Mutations in a nanobody designed against a Nostoc VapC family toxin

A surface that mixes aliphatic side chains with charged residues and exposed backbone poses a twofold chemical problem: a binder must cover the nonpolar groups while compensating the polar ones for the water they lose. Here that surface is formed by helices, strands and loops of a VapC family toxin from a Nostoc type II toxin-antitoxin system, and the binder is a nanobody. Nothing here is measured; all structures and outcomes are computed predictions.

Target sequence: MGKLPSKGRLMSNLVTDTHALIWYLEDSSRLSPAANQAFEECERGEIVIYIPTICLVEIIYLQEKGRISADMKSQLDAALIAGNSGMILANLTDQVVTTSDGATK

Starting nanobody: QVQLVESGGGSVQPGGSLRLSCVVSGYTFSDLLIGWFRQVPGKGLEWVSGINPSSGNTYYADSVKGRFTISQDNAKNTVYLQMNSLKPEDTAMYYCAAKPYFPPDGGGRRYWGKGTQVTVSS

This is the structural model for those sequences.
Amino acid sequence: MGKLPSKGRLMSNLVTDTHALIWYLEDSSRLSPAANQAFEECERGEIVIYIPTICLVEIIYLQEKGRISADMKSQLDAALIAGNSGMILANLTDQVVTTSDGATK
Amino acid sequence: QVQLVESGGGSVQPGGSLRLSCVVSGYTFSDLLIGWFRQVPGKGLEWVSGINPSSGNTYYADSVKGRFTISQDNAKNTVYLQMNSLKPEDTAMYYCAAKPYFPPDGGGRRYWGKGTQVTVSS
């Protein structure tokens, strides 16, 4: 599983970070053309993009601070619902790694 | 298995109304994002409307805002699409679809009903 690539798709799963996601939802020119293409393919259901749950926490925080639009969480939910979207909220967490004193999985 | 059963399609004249229903089973209703899509034969699938049953928030494509209303009855695990002021261009097969908001296994597949036909013509 890779970060948003500059390449075309192959049965690939991608992971977004918070800034790329926000830039896509804002239709910002700061999003690279390759990342924008990946999000558009995802909305058509052609690829999957995982959204780590930390991104949701960060979006809520940035909304509360007035650093992004107050309706960004709602826009994210719309994007998750809309179209044949392949966006998936996923717990890509380090919790398994950090659950005990040096214990493994 | 998640199952979605649509009903309520039919034929109406322009300006008429129809109410579509989608009964959901095989998954906790409040954990799904549920929506309506439509397709004219030979054309792409168009998203129409969606609802998050947990929050009650509703979402609409621009082409239907002000004319269509999505709603829910949680006791019946049912989502409705009230379609008012229908136009000939609303003629399509309407599909109910559902997707887990936070899938525990990382699978992001959307589940689909078989569809119900809506025809708007004089």
């Amino acid at each position: 599983m890779g970060k948003l690539p500059s390449k075309g798709r192959l049965m690939s799963n991608l992971v977004t970070d918070t800034h790329a996601l926000i830039w896509y939802l804002e239709d910002s020119s700061r999003l690279s053309p390759a990342a924008n293409q990946a999000f558009e393919e995802c909305e058509r259901g052609e690829i999957v993009i995982y959204i780590p749950t930390i991104c949701l926490v960060e979006i809520i925080y940035l909304q509360e601070k007035g650093r992004i639009s107050a309706d960004m969480k709602s826009q994210l939910d719309a994007a998750l619902i809309a179209g044949n979207s392949g966006m998936i909220l996923a717990n890509l967490t380090d919790q398994v790694v950090t659950t005990s004193d040096g214990a493994t999985k | 298995q998640v199952q979605l059963v649509e009903s309520g399609g039919g034929s109406v004249q322009p300006g008429g109304s129809l109410r579509l229903s989608c009964v959901v089973s095989g998954y906790t209703f409040s954990d799904l994002l549920i929506g309506w899509f439509r397709q004219v034969p030979g054309k792409g699938l168009e998203w129409v409307s969606g609802i998050n049953p947990s929050s009650g928030n509703t979402y609409y494509a621009d082409s239907v805002k002000g004319r269509f209303t999505i709603s829910q009855d949680n006791a019946k695990n049912t989502v409705y699409l009230q379609m008012n002021s229908l136009k000939p261009e609303d003629t399509a097969m309407y599909y109910c679809a559902a997707k887990p908001y936070f899938p525990p296994d990382g699978g992001g597949r959307r589940y689909w009903g078989k569809g119900t036909q809506v025809t708007v013509s004089s």

Residues are numbered sequentially along each chain, not by an antibody scheme. Each mutant is made from, and compared with, the current lead, initially the starting nanobody.

(1) G108K, in CDR3, reduces predicted binding. Gly108 only grazes target Ile88, and the lysine mutant cannot be placed reliably on the toxin. So marginal a contact does not explain the loss.

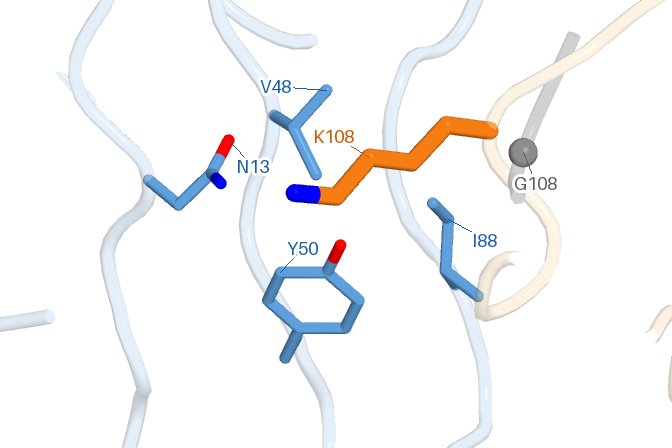
G108K laid onto the earlier design's pose, with the old residue gray, the new one orange and target Asn13, Val48, Tyr50 and Ile88 blue. The close-ups each come from a single predicted structure, whose polar contacts are dashed; only those that persist from model to model count as bonds in the text.

(2) The CDR3 mutant R110H is predicted to bind more weakly. Arg110 hydrogen-bonds to the backbone of target Ile81 and Gly83. The mutant's binding mode is uncertain, but histidine may be too short to reach these groups.

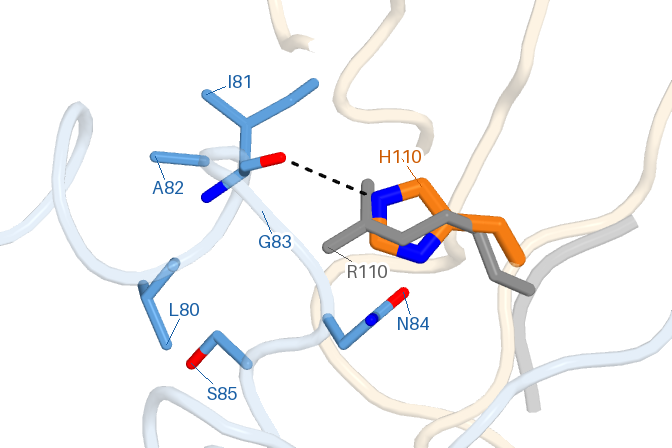
R110H beside the target segment from Leu80 to Ser85.

(3) F102D, also in CDR3, comes out behind in the prediction. Phe102 rests against target Thr53 and Leu89, where a carboxylate would probably shed water without gaining a compensating partner. No dependable model of the mutant complex emerges.

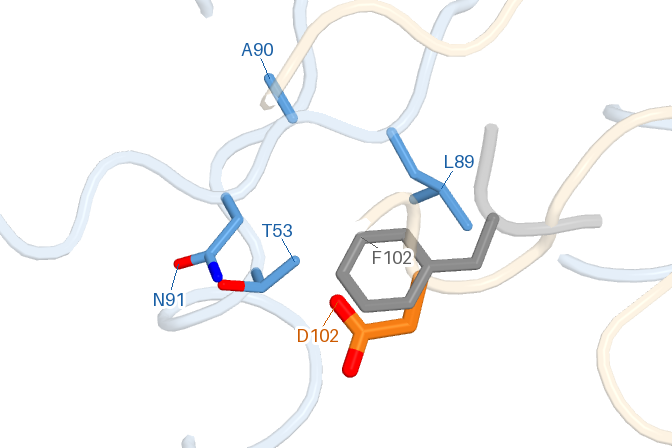
F102D with target Thr53, Leu89, Ala90 and Asn91.

(4) With L33S in CDR1, predicted affinity is lower. Leu33 meets the helical target residues Leu80 and Ile81. A small, polar serine would likely leave this hydrophobic pair poorly covered, although the mutant's placement is unresolved.

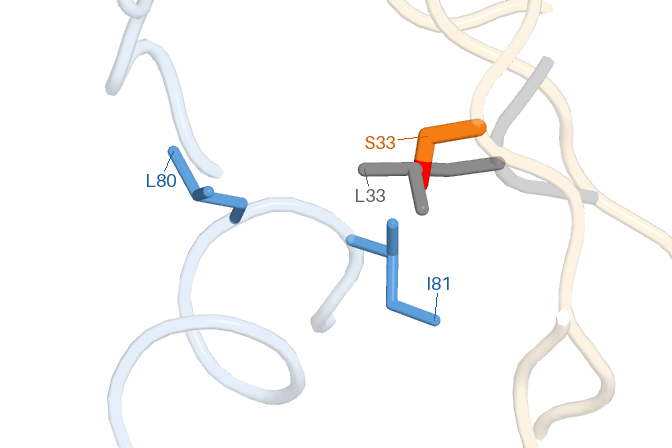
L33S next to target Leu80 and Ile81.

(5) P103G is expected to give a weaker binder. This CDR3 proline lies against target Ile88, whereas the mutant has no well-defined bound position. Glycine removes both a nonpolar ring and a backbone restraint, and either loss could matter.

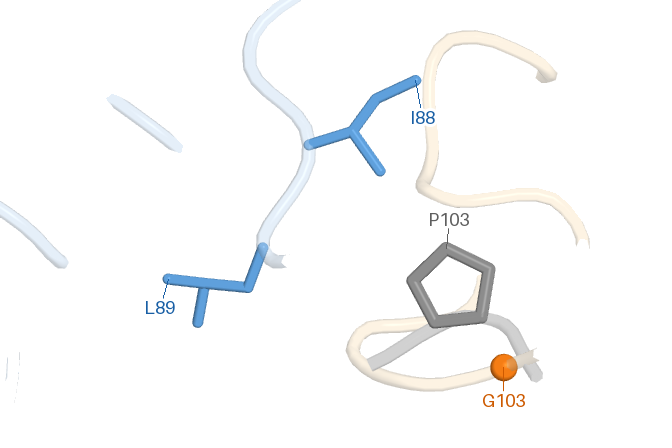
P103G laid onto the earlier design's pose, near target Ile88 and Leu89.

(6) R110I lowers predicted affinity. An isoleucine side chain cannot donate the hydrogen bonds that arginine makes to the backbone of target Ile81 and Gly83. The mutant complex is uncertain, but together with R110H it suggests a need for a long donor.

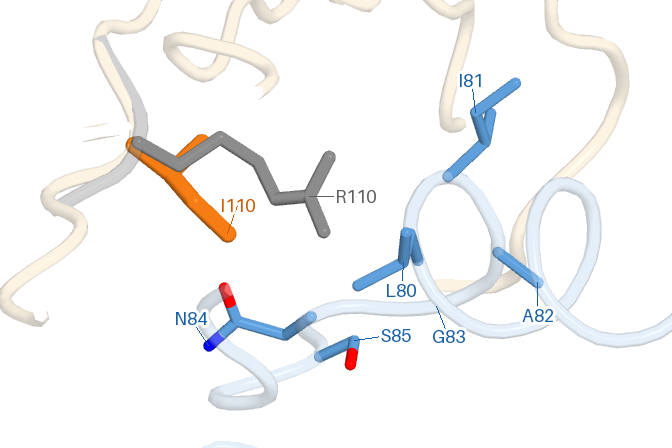
R110I laid onto the earlier design's pose, beside target Leu80 through Ser85.

(7) F102I is predicted to bind much more tightly and becomes the current lead. Isoleucine contacts the same target residues as phenylalanine, Thr53 and Leu89, while binder Lys99 loses a hydrogen bond to the backbone of target Met87. The contacts alone do not explain the gain; a compact, branched side chain may fit here better than a flat ring while keeping the nonpolar character that aspartate lacks.

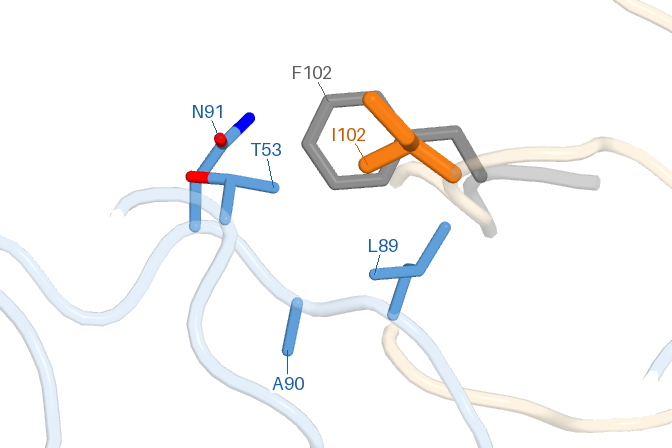
F102I with target Thr53, Leu89, Ala90 and Asn91.

(8) K99E, a charge reversal in CDR3, greatly reduces predicted binding. In the current lead, Lys99 hydrogen-bonds to the backbone of target Leu80. Glutamate cannot donate to a carbonyl and may repel it, though the prediction does not settle where this mutant sits.

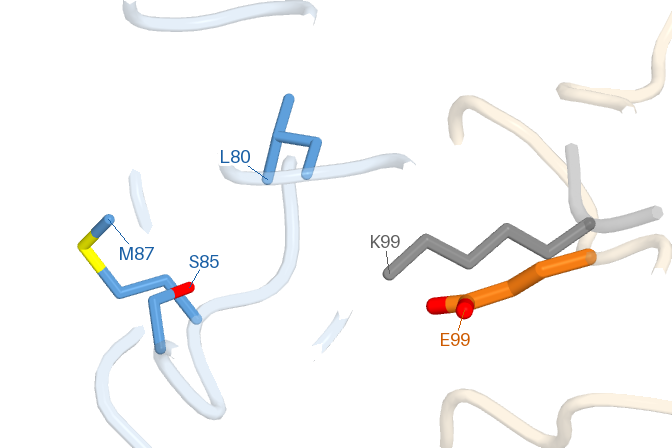
K99E near target Leu80, Ser85 and Met87.

(9) G108D leaves predicted binding essentially unchanged and is not carried forward. Aspartate makes fuller contact with target Ile88 than glycine does. Binder Arg110 gains a hydrogen bond to the backbone of target Leu80 and loses the one to Gly83, while binder Lys99 loses its own bond to Leu80. These changes may roughly cancel.

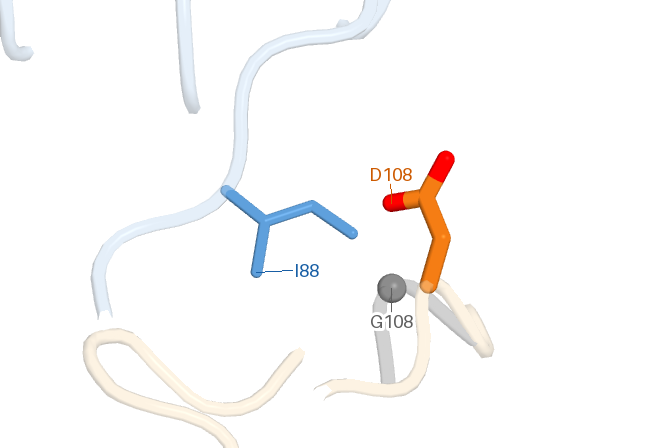
G108D beside target Ile88.

(10) The CDR3 mutant Y101T comes out far behind in the prediction. Tyr101 lies against target Leu56, Asp77, Leu80 and Leu89 and hydrogen-bonds to Lys73 and Asp77. Threonine retains only a glancing contact with Leu89, apparently being too short to cover the leucines or bring its hydroxyl to the charged pair.

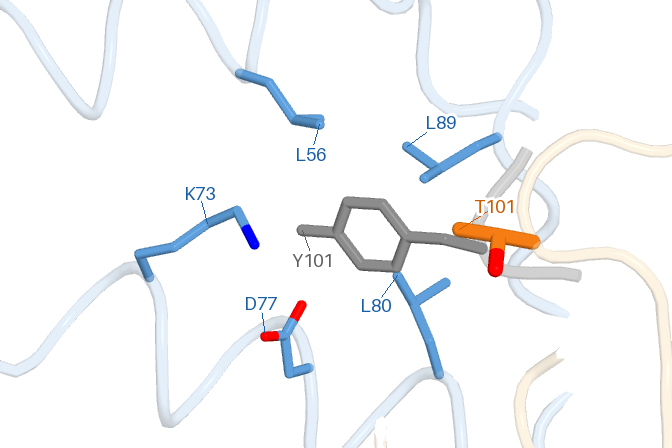
Y101T with target Leu56, Lys73, Asp77, Leu80 and Leu89.

(11) Predicted binding is reduced by G106E in CDR3. The backbone of Gly106 hydrogen-bonds to Tyr50 on a target strand, whereas glutamate makes no consistent contact with the toxin. Adding a side chain may disfavor the loop shape that presents this backbone.

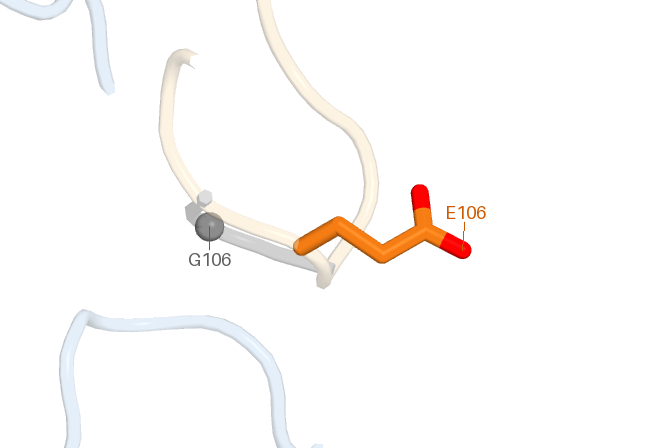
G106E, with the old binder laid onto the new pose and no target residue close enough to draw.

(12) Y101I is expected to be a much weaker binder. Isoleucine could in principle suit the target leucines around Tyr101, but its side chain cannot hydrogen-bond to target Lys73 or Asp77. Hydrophobicity alone seems insufficient, although the mutant's contacts cannot be assigned reliably.

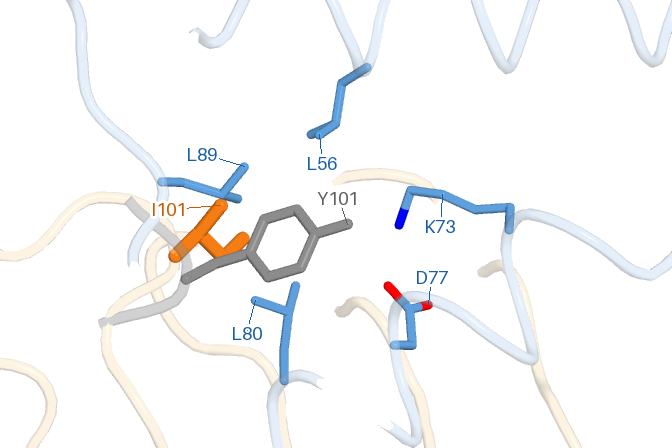
Y101I among target Leu56, Lys73, Asp77, Leu80 and Leu89.

(13) With Y59K in CDR2, predicted affinity is far lower. In the current lead, Tyr59 hydrogen-bonds to target Ser74 and lies along Asp77, Ala78 and Ile81. The mutant has no trustworthy bound arrangement; a flexible, charged side chain may be a poor partner for the nonpolar Ala78 and Ile81.

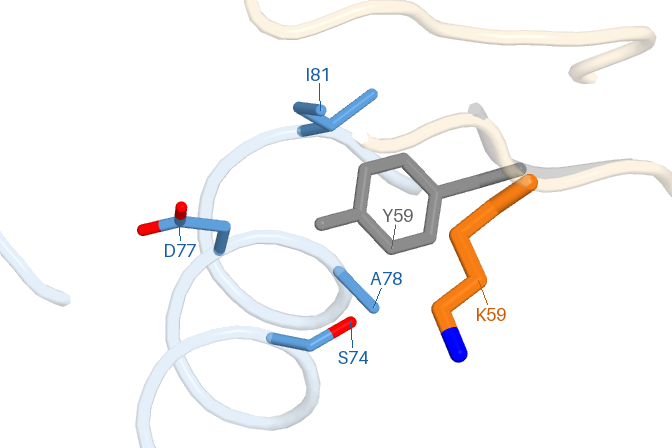
Y59K laid onto the earlier design's pose, with target Ser74, Asp77, Ala78 and Ile81.

(14) G106T is predicted to bind much more weakly. Threonine touches target Tyr50, but the backbone hydrogen bond to it disappears, as does the bond from binder Arg110 to the backbone of target Ile81. As with glutamate, the result suggests that this stretch of CDR3 depends on the small size or conformational freedom of glycine.

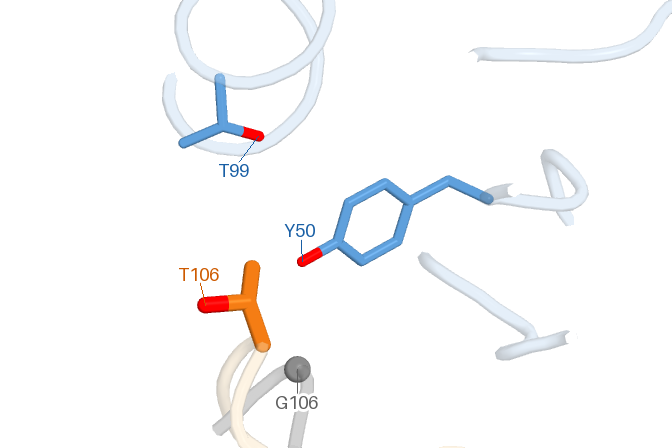
G106T with target Tyr50 and Thr99.

(15) G107Y, in CDR3, comes out about level in the prediction, and the current lead is retained. Glycine and tyrosine both merely brush target Ile88, so the added ring appears to find little to engage.

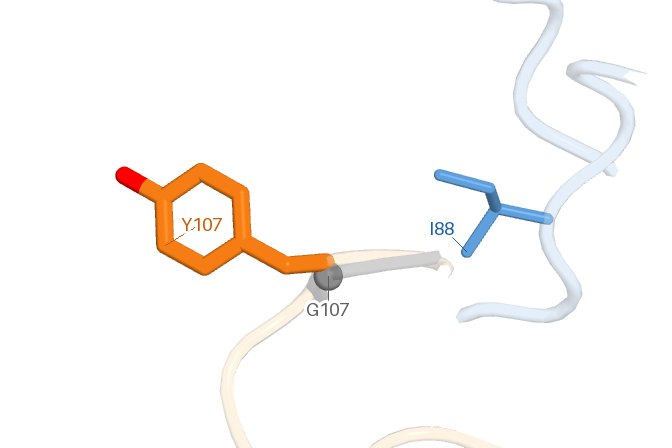
G107Y near target Ile88.

(16) Y101R sharply lowers predicted affinity. Arginine forms a salt bridge with target Asp77 and still meets Leu89, but it lacks the tyrosine's contacts with Leu56 and Leu80 and its hydrogen bond to Lys73. The ion pair seemingly cannot make up for these losses.

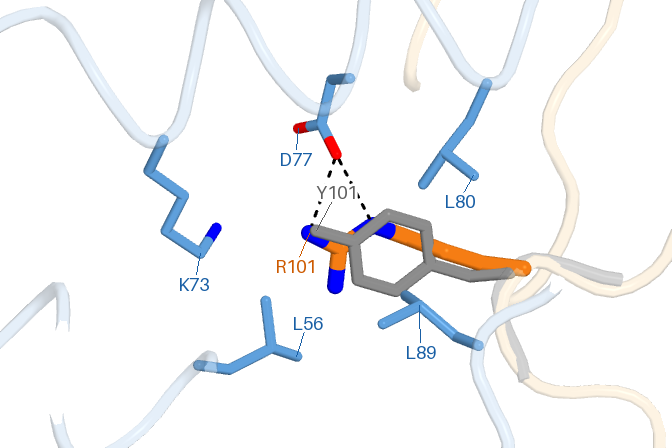
Y101R with target Leu56, Lys73, Asp77, Leu80 and Leu89.

(17) For Y101W, predicted binding is greatly reduced. Tryptophan keeps an aromatic surface, but it is bulkier and lacks the hydroxyl suited to target Lys73 and Asp77. Its placement is uncertain, yet the substitutions at this position together suggest that both the shape and the polar tip of tyrosine matter.

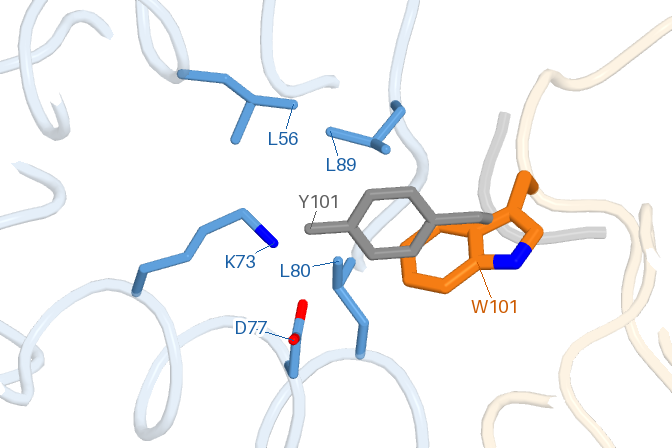
Y101W among target Leu56, Lys73, Asp77, Leu80 and Leu89.

(18) Y59V improves predicted binding and joins F102I in the current lead. Valine keeps the contacts with target Ala78 and Ile81 and gives up those with Ser74 and Asp77. Target Asp77 gains a contact with binder Asn52 and a hydrogen bond from Ser55, while losing its packing against Tyr101. Binder Trp47 shifts from target Ile81 to Gly83, and Arg110 loses its bond to the Ile81 backbone. A small nonpolar residue may let CDR2 settle against the helix in a way that tyrosine and lysine do not.

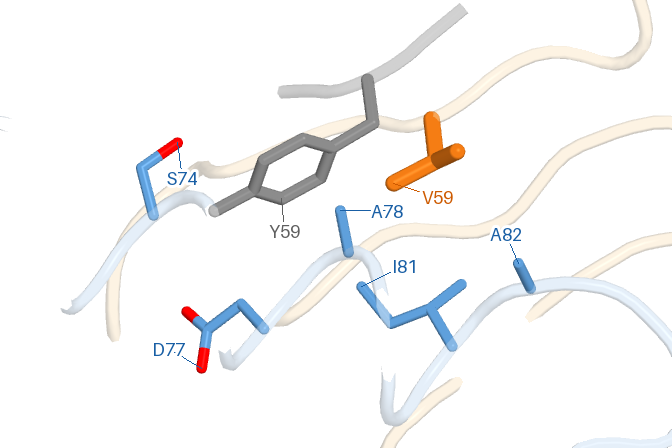
Y59V with target Ser74, Asp77, Ala78, Ile81 and Ala82.

(19) L33F falls far behind in the prediction. Phenylalanine contacts target Leu80 and Ile81 as leucine does, but binder Tyr101 loses its hydrogen bond to target Asp77 and its contact with Leu80. The larger ring probably crowds the tyrosine; taken with L33S, this points to a need for a hydrophobe of moderate size.

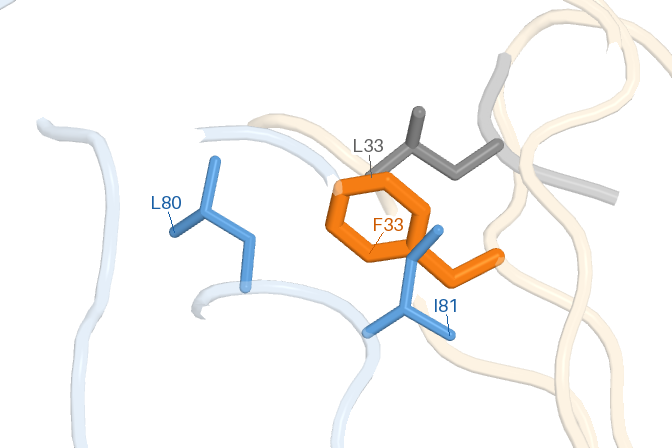
L33F next to target Leu80 and Ile81.

The best design overall carries Y59V and F102I. It is predicted to bind far more tightly than the starting nanobody, and its interface is modelled with confidence.

Final nanobody: QVQLVESGGGSVQPGGSLRLSCVVSGYTFSDLLIGWFRQVPGKGLEWVSGINPSSGNTVYADSVKGRFTISQDNAKNTVYLQMNSLKPEDTAMYYCAAKPYIPPDGGGRRYWGKGTQVTVSS

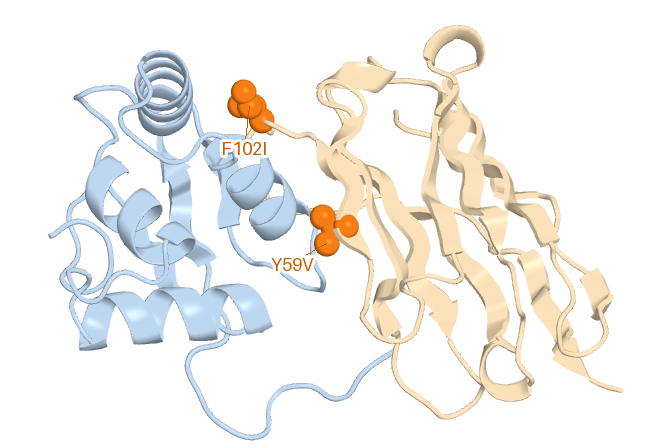
The final complex, with the target pale blue, the binder pale orange and the side chains introduced by Y59V and F102I as orange spheres.

Against this target, the predictions favor modestly sized aliphatic side chains on the nonpolar patches: binder Leu33 on target Leu80 and Ile81, Val59 on Ala78 and Ile81, Ile102 on Thr53 and Leu89, and Pro103 on Ile88. At positions 33, 59 and 102, both the aromatic and the polar or charged alternatives examined fare worse. Framework Trp47 covers target Ala82 and Gly83, though no mutant tests it.

For the polar groups, the predictions favor tyrosine at binder position 101, where it spans target leucines and the charged Lys73 and Asp77. The untested CDR2 residues Asn52, Ser55 and Asn57 also hydrogen-bond to Asp77. Long donors, binder Lys99 and Arg110, suit the target backbone at Leu80 and Gly83, and glycine at binder position 106 preserves the backbone bond to target Tyr50. The changes to avoid are replacing Tyr101, removing those donors, adding a side chain at 106, and putting charge or excess bulk on the nonpolar patches. The side chains tried at binder positions 107 and 108 bring no predicted gain.